The target was a DUF971 domain-containing protein from Phycisphaerae. Its binding site comprised a strand near the N terminus, a second strand farther along the chain, and adjoining loop and helix residues.

Target sequence: MTHPAPTDIKAKRADGVLQITWPDGRVVCYPFKGIRIACACASCVDEFTGKRLLDPASIPDDIGIESMALVGAYAVRIRWTDGHDTGLYTWERLRSISGCGDA

Starting binder, a nanobody: QVQLVESGGGLVRTGGSLRLSCAASGSISSDNLMKWYRQAPGLQREWIATIYNSGGVYYASSVEGRFTGSRENEETVYLYLNNLEPEDTAVYYCEVYDFDEMPDYWGQGTQVTVSS

Structure prediction before any mutation:
């Protein structure tokens, strides 16, 4: 089964989190740095070995989101303030990332 | 810079139907979520529906099966309210969250009143 899309998505720049409301009603806040480090694109992860190419220490603590774009019905692409814009995040991937849930 | 105008509210009897409209003006990217909320007197604002630009629509359980959302284009969505009950009486609001620069815009609302 394809994972259903969120019912709400908002980047809260002042708090440094992407806030997602999932269809079951859970509201999860994802710190920007955690999402950025979890990028699975070919620049960040070796497609054959699965080894992380991205050094997490190279990502600033104040990394932000410049913009987002919806990709079909299954993902969001994020443009980051470090210039990285090749990251595609499926709803399944986002749901699997550890959040700092306040709700 | 973006203005949202809701319309189509009114007074209807229990079991009646209405169509609400939300129209955005100004510059809005094709990557947006348009959402419907409602607020009854003395209650917190309630999420009702989210309409993706791709046409996917998601509903709160309180209205699923009775309300239908649709998108005409990137600036205009509808909410069809069927089998209305007095508990549906509220001001209905439209919101757009534009993924470019990520602004959040709200309309002024349209009143729906359901009499018994």
């Amino acid at each position: 089964m394809t994972h259903p899309a969120p019912t709400d998505i908002k980047a809260k720049r002042a708090d440094g989190v992407l806030q997602i409301t999932w269809p079951d009603g859970r509201v999860v806040c994802y710190p920007f740095k955690g999402i950025r480090i979890a990028c699975a694109c070919a620049s960040c992860v070796d497609e054959f070995t699965g080894k992380r190419l991205l050094d997490p220490a190279s990502i600033p603590d104040d990394i932000g989101i410049e913009s987002m774009a919806l990709v079909g019905a299954y993902a969001v692409r994020i443009r980051w303030t470090d210039g990285h814009d090749t990251g595609l995040y499926t709803w399944e991937r986002l749901r699997s990332i550890s959040g700092c849930g306040d709700a | 810079q973006v203005q949202l105008v809701e319309s189509g509210g009114g007074l209807v009897r229990t079991g009646g139907s209405l169509r609400l409209s939300c129209a955005a003006s100004g510059s809005i990217s094709s990557d947006n979520l348009m959402k419907w909320y409602r607020q009854a007197p003395g209650l917190q604002r309630e999420w009702i529906a989210t309409i993706y630009n791709s046409g996917g629509v998601y509903y709160a359980s309180s209205v699923e099966g009775r309300f239908t959302g649709s998108r005409e284009n990137e600036e205009t969505v509808y909410l069809y309210l069927n089998n209305l009950e007095p508990e549906d009486t509220a001001v209905y609001y439209c919101e757009v969250y534009d993924f470019d620069e990520m602004p959040d815009y709200w309309g002024q609302g349209t009143q729906v009143t359901v009499s018994s």

Both chains are numbered sequentially, without an antibody numbering scheme. All structures and binding effects were computed, and none has been tested experimentally.

## Trial 1: T50L/Y58I

Engineered into the starting sequence, T50L/Y58I was predicted to loosen binding greatly. In the binder's CDR2, Thr50 had hydrogen-bonded to the backbone of target Thr7, while Tyr58 lay against target Ala5. The variant could not be placed reliably, perhaps because leucine lacks threonine's hydroxyl and isoleucine lacks a flat ring.

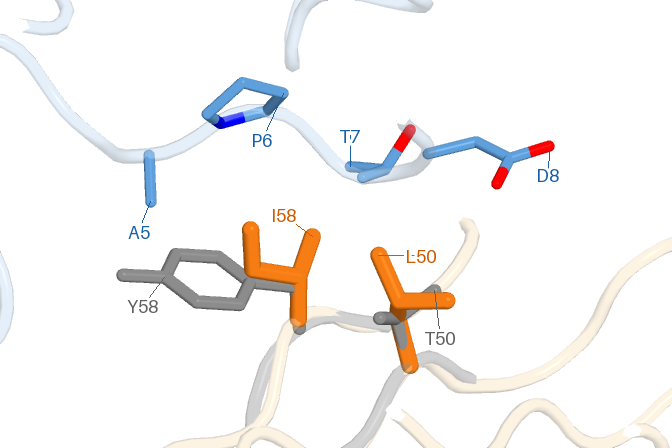
T50L/Y58I overlaid on the parent pose near Ala5 and Thr7, with old side chains gray, new ones orange and target residues blue. Only one of the repeated predictions is pictured each time, with dashes for its possible hydrogen bonds; the discussion ignores those that don't recur across predictions.

## Trial 2: K35D/Y52F

With K35D/Y52F in place, predicted engagement was far worse. Lys35 in CDR1 had formed a salt bridge with target Asp8, which aspartate would probably repel. Phenylalanine also lacked the hydroxyl with which Tyr52, in CDR2, presumably bonded to the backbone of target Pro6. No dependable pose emerged.

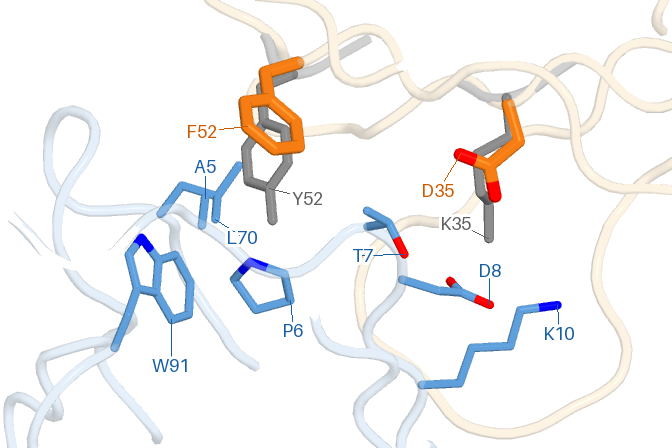
K35D/Y52F overlaid on the parent pose near Pro6, Asp8 and Lys10.

## Trial 3: Y58G/Y97G

In the model, Y58G/Y97G made the binder much less sticky. Tyr97 in CDR3 had rested on target Lys10 and hydrogen-bonded to the backbone of Ala11. Glycine could replace neither these contacts nor those of Tyr58, and the binder's position became uncertain.

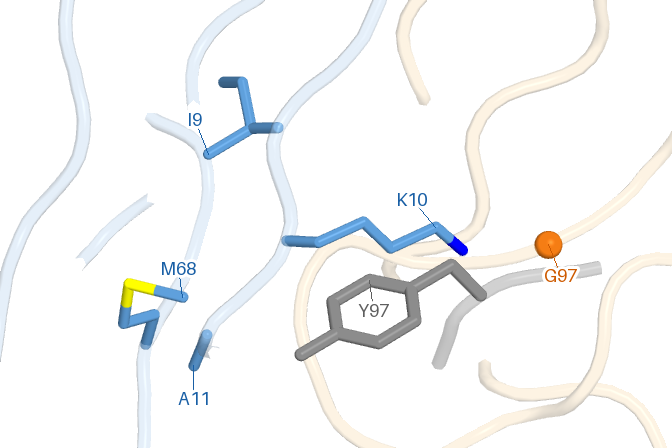
Y97G beside target Ile9, Lys10 and Ala11.

## Trial 4: D100G/E101Y

For D100G/E101Y, the predicted verdict was neutral. In CDR3, Gly100 grazed target Glu66 through Met68, where Asp100 had grazed only Ser67. Tyr101 merely brushed target Arg13, losing the hydrogen bond made by the Glu101 backbone. Both positions appeared tolerant, but the parent sequence was retained.

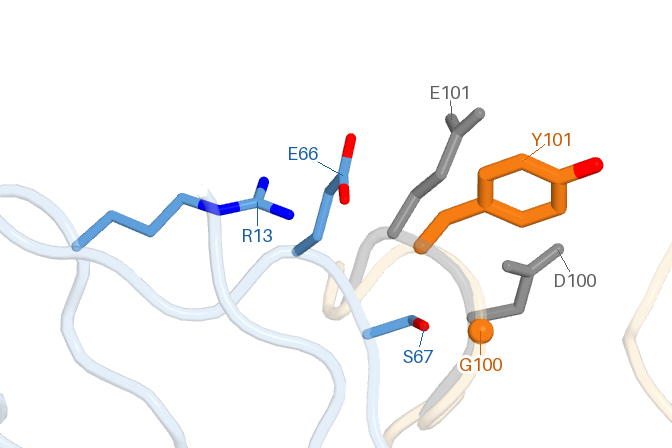
D100G/E101Y near target Arg13, Glu66 and Ser67.

## Trial 5: L33F/K35R

Introduced together, L33F/K35R was predicted to weaken binding sharply. In CDR1, Leu33 had contacted target Ile9, next to the bridge between binder Lys35 and target Asp8. Arginine kept the charge, yet no reliable complex resulted, suggesting that one or both larger side chains fitted poorly.

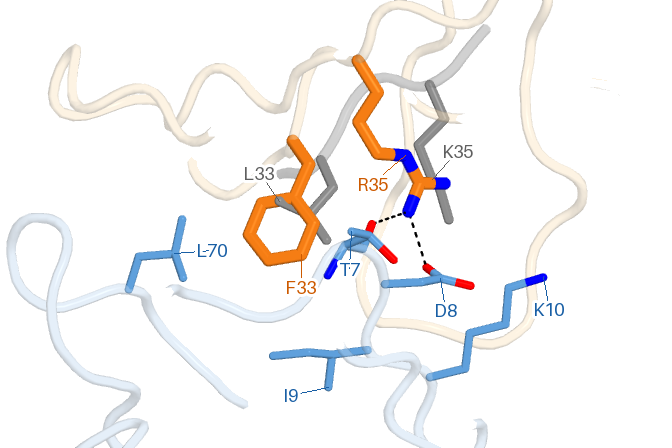
L33F/K35R beside target Asp8, Ile9 and Lys10.

## Trial 6: Y52F/Y97V

With Y52F/Y97V, the target was predicted to be held far less well, and the pose was unresolved. Both tyrosines had hydrogen-bonded to the target backbone, at Pro6 and Ala11 respectively. Neither replacement carried a hydroxyl, so those polar groups may have been left without partners.

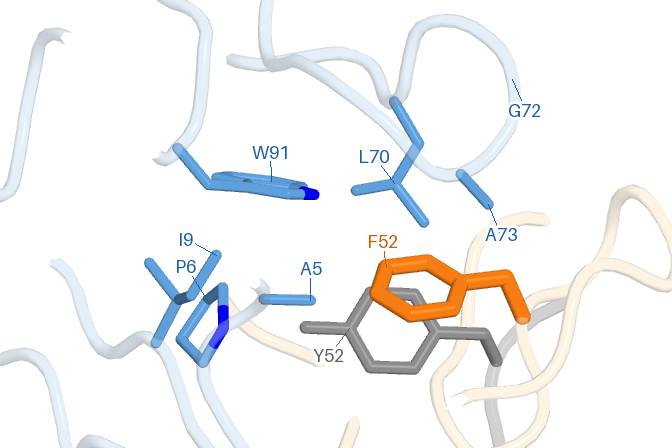
Y52F near target Ala5, Pro6 and Leu70.

## Trial 7: D31P/N32T

D31P/N32T greatly reduced the binder's modeled grip. In CDR1, Asp31 had contacted target Ala69 and hydrogen-bonded to the Leu70 backbone, whereas Asn32 only skimmed Leu70. Proline may have broken that bond or distorted the loop, although no trustworthy pose was available to confirm this.

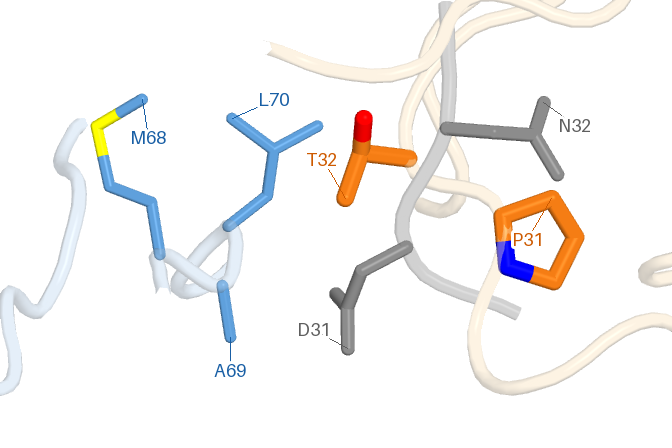
D31P/N32T beside target Met68, Ala69 and Leu70.

## Trial 8: Y58R/E95Y

The verdict on Y58R/E95Y was a large predicted loss, with no settled pose. Glu95 in CDR3 had formed a salt bridge with target Lys10, which uncharged tyrosine could not reproduce. Arginine also replaced the ring lying on target Ala5, so either change could have been responsible.

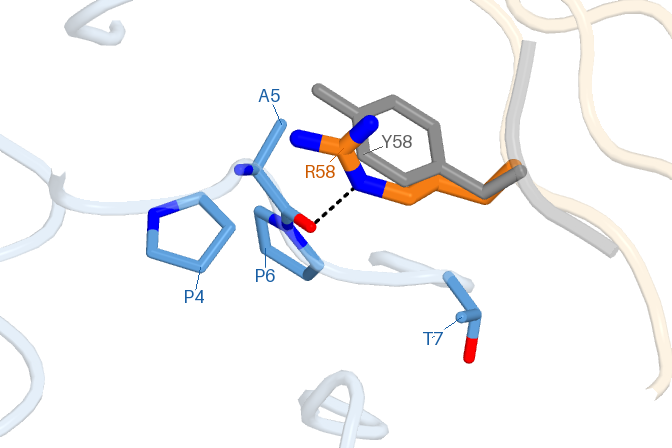
Y58R near target Pro4, Ala5 and Thr7.

## Trial 9: T50L/D100K

Built into the parent sequence, T50L/D100K was predicted to loosen binding, and its placement was uncertain. Asp100 had scarcely met the target, whereas Thr50 both packed against and hydrogen-bonded to target Thr7. Leucine was therefore the likelier cause, although it was never tested alone.

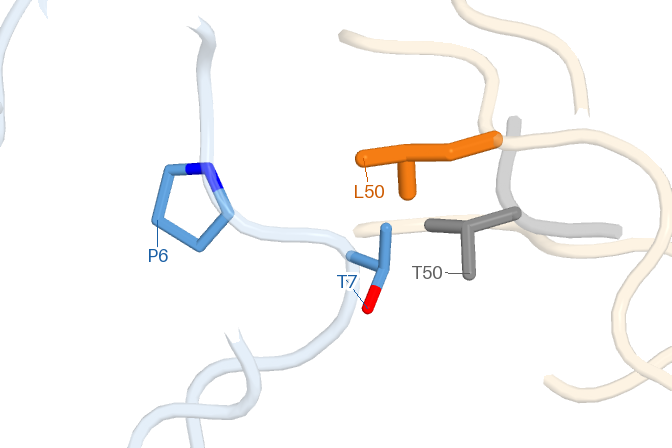
T50L beside target Pro6 and Thr7.

## Trial 10: Y58L/Y97K

With Y58L/Y97K in place, computed engagement was much poorer. The changes removed the rings resting on target Ala5 and Lys10. The pose was unreliable, but binder Lys97 would plausibly have brought a repelling charge close to target Lys10.

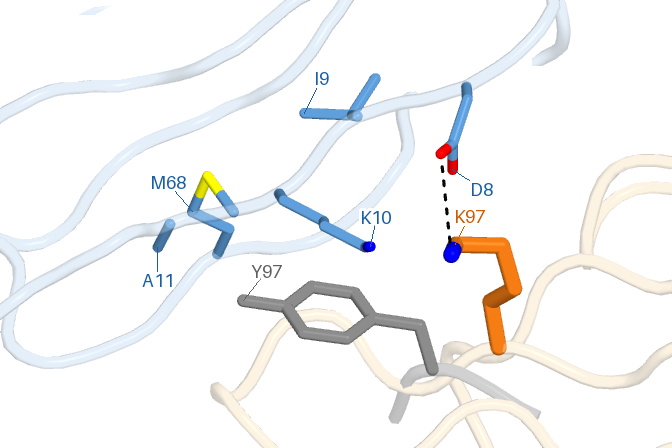
Y97K near target Asp8, Lys10 and Ala11.

## Trial 11: S54V/D100Q

In the model, S54V/D100Q made the binder stickier. Val54 in CDR2 brushed target Gly72 and Ala73, as serine had, while Gln100 extended light contact across target Glu66 through Ala69. Elsewhere, binder Asp104 gained packing against target Lys10, and binder Leu33 lost it against Ile9. Removing a negative charge near Glu66 may have helped, though the similar removal in trial 4 brought no net gain. This variant became the parent sequence.

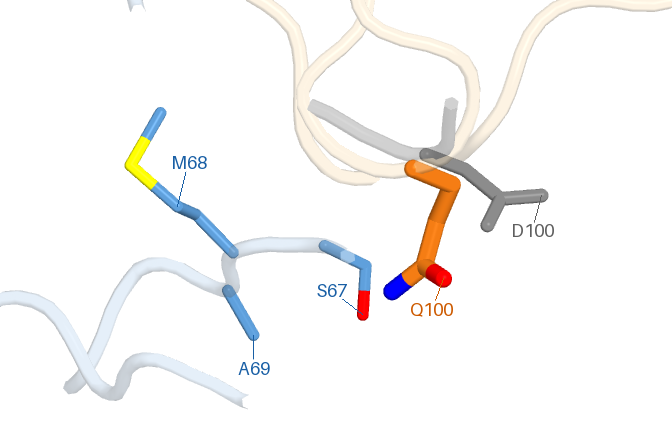
D100Q beside target Ser67, Met68 and Ala69.

## Trial 12: N53S/Q100G

For N53S/Q100G, the verdict was a predicted gain. Ser53 in CDR2 lightly touched target Leu70, where asparagine had made no lasting contact, and Gly100 still skimmed target Glu66 through Met68. These faint contacts did not explain the result, although glycine may have eased the bend of CDR3. Both changes were carried forward.

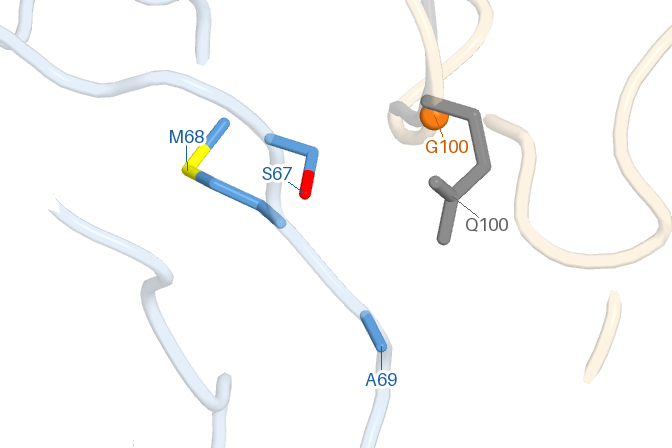
Q100G beside target Ser67, Met68 and Ala69.

## Trial 13: Y52F/Y97R

Engineered into the new parent sequence, Y52F/Y97R was predicted to loosen binding severely, leaving no credible pose. Tyr52 had lain against target Ala5, Pro6 and Leu70, and Tyr97 against Lys10 and Met68. As in trial 6, the changes probably removed both hydrogen bonds to the target backbone, and arginine may also have repelled Lys10.

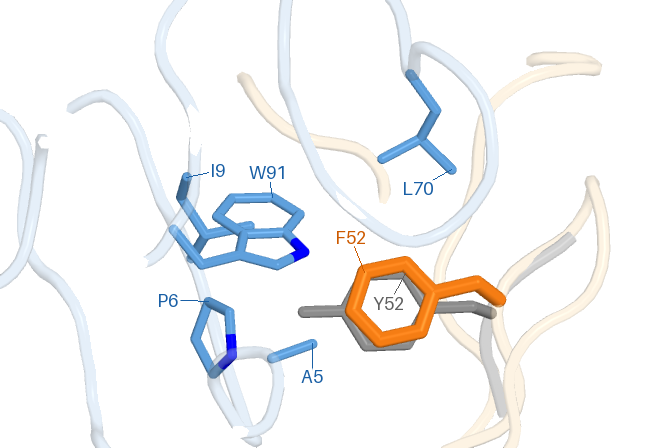
Y52F near target Ala5, Pro6 and Leu70.

## Trial 14: E95I/G100D

With E95I/G100D, the target was predicted to be engaged far more weakly, and the binder could not be positioned with confidence. Isoleucine could not maintain the salt bridge from Glu95 to target Lys10. Because the starting design had accommodated Asp100 at the interface edge, the change at position 95 was the stronger suspect.

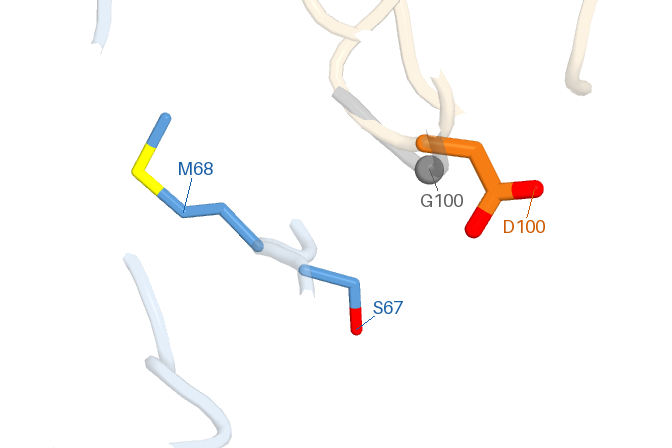
G100D beside target Ser67 and Met68.

## Trial 15: M102L/P103R

M102L/P103R increased the binder's modeled stickiness. In CDR3, Leu102 kept methionine's contacts with target Ala11, Arg13, Ile65, Ser67 and Met68, and added Glu66. Binder Phe99 also reached target Val76, while Tyr97 lost Met68. Branched leucine may have filled this partly hydrophobic patch better. Arg103, like proline, made no persistent target contact, but could have reshaped the loop. The pair entered the parent sequence.

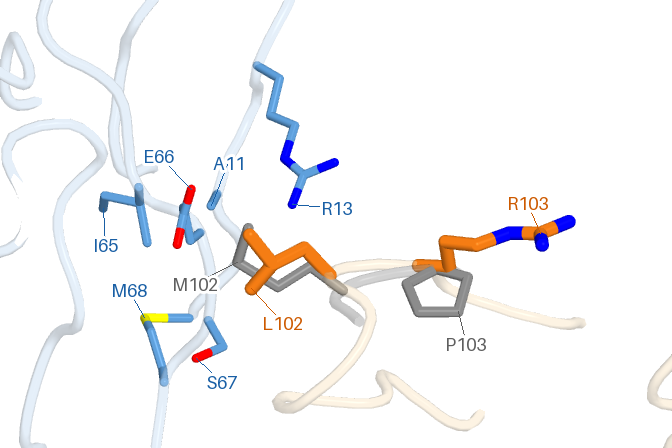
M102L/P103R near target Ala11, Arg13, Ile65 and Met68.

## Trial 16: S53I/E101W

The predicted verdict on S53I/E101W was neutral. Ile53 lost serine's faint contact with target Leu70, and Trp101, like glutamate, only grazed target Arg13. Binder Tyr58 gained contacts while Leu33, Tyr52 and Phe99 each lost one. The added bulk apparently found little surface to cover, and neither change was kept.

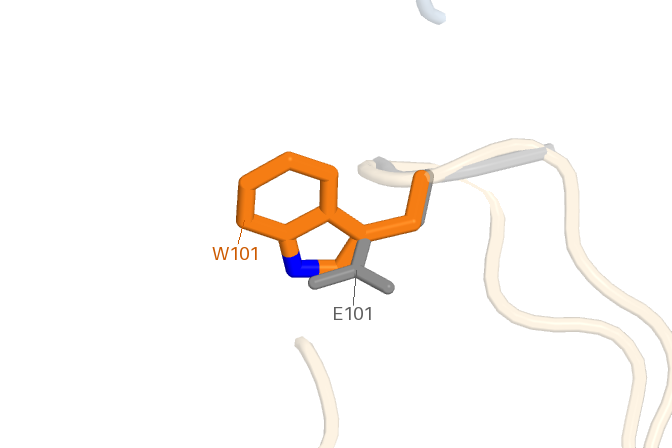
Close-up of E101W, with no target residue near enough to be drawn.

## Trial 17: Y58W/L102V

Introduced into the parent sequence, Y58W/L102V was predicted to preserve binding. Trp58 spread beyond target Ala5 to Pro4, Thr7 and Pro23, and hydrogen-bonded to the Ala5 backbone. The shorter Val102 retained only target Arg13 and Ser67. A gain at one position may have offset a loss at the other, and the parent sequence stood.

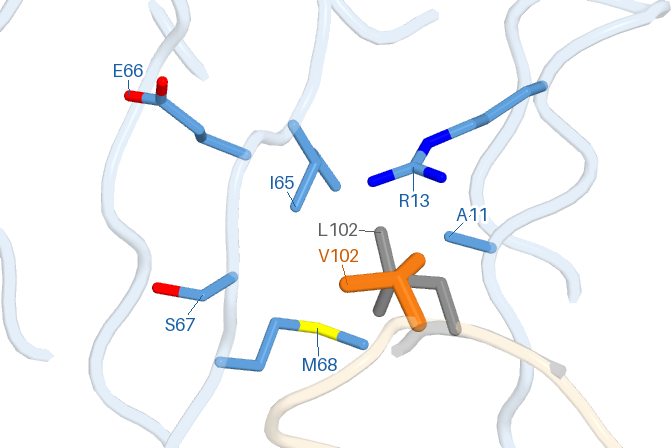
L102V near target Ala11, Arg13, Ile65 and Ser67.

## The resulting design

The best design came from trial 15 and carried N53S/S54V/D100G/M102L/P103R. It was predicted to bind far better than the starting nanobody, with a confidently modeled interface.

Final sequence: QVQLVESGGGLVRTGGSLRLSCAASGSISSDNLMKWYRQAPGLQREWIATIYSVGGVYYASSVEGRFTGSRENEETVYLYLNNLEPEDTAVYYCEVYDFGELRDYWGQGTQVTVSS

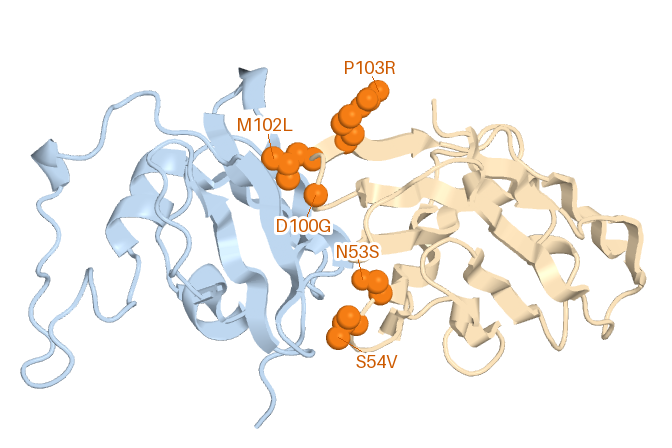
The final complex, with the target pale blue, the binder pale orange and the changed side chains as orange spheres.

## What the predictions favored

The predictions favored a binder that satisfied the target's exposed backbone, with Thr50 bonding to Thr7, Tyr52 to Pro6 and Tyr97 to Ala11. They also favored complementary charges, with binder Lys35 facing target Asp8, and binder Glu95 and Asp104 facing target Lys10.

Hydrophobic packing completed the interface. Binder Phe99 covered target Ile9, Met68, Ala69, Leu70 and Val76 and formed a backbone hydrogen bond with Met68, while binder Leu102 occupied the patch around Ala11 and Ile65. At binder position 58, only aromatic residues appeared in well-defined complexes.

The changes to avoid were those that removed the hydroxyls at binder positions 50, 52 and 97, broke the salt bridges, or put bulk or proline into the contacting part of CDR1. Because changes came in pairs, these individual assignments remained inferences. Predicted gains arose around an intact core, with uncharged residues at binder positions 53, 54 and 100 and the combination of Leu102 and Arg103.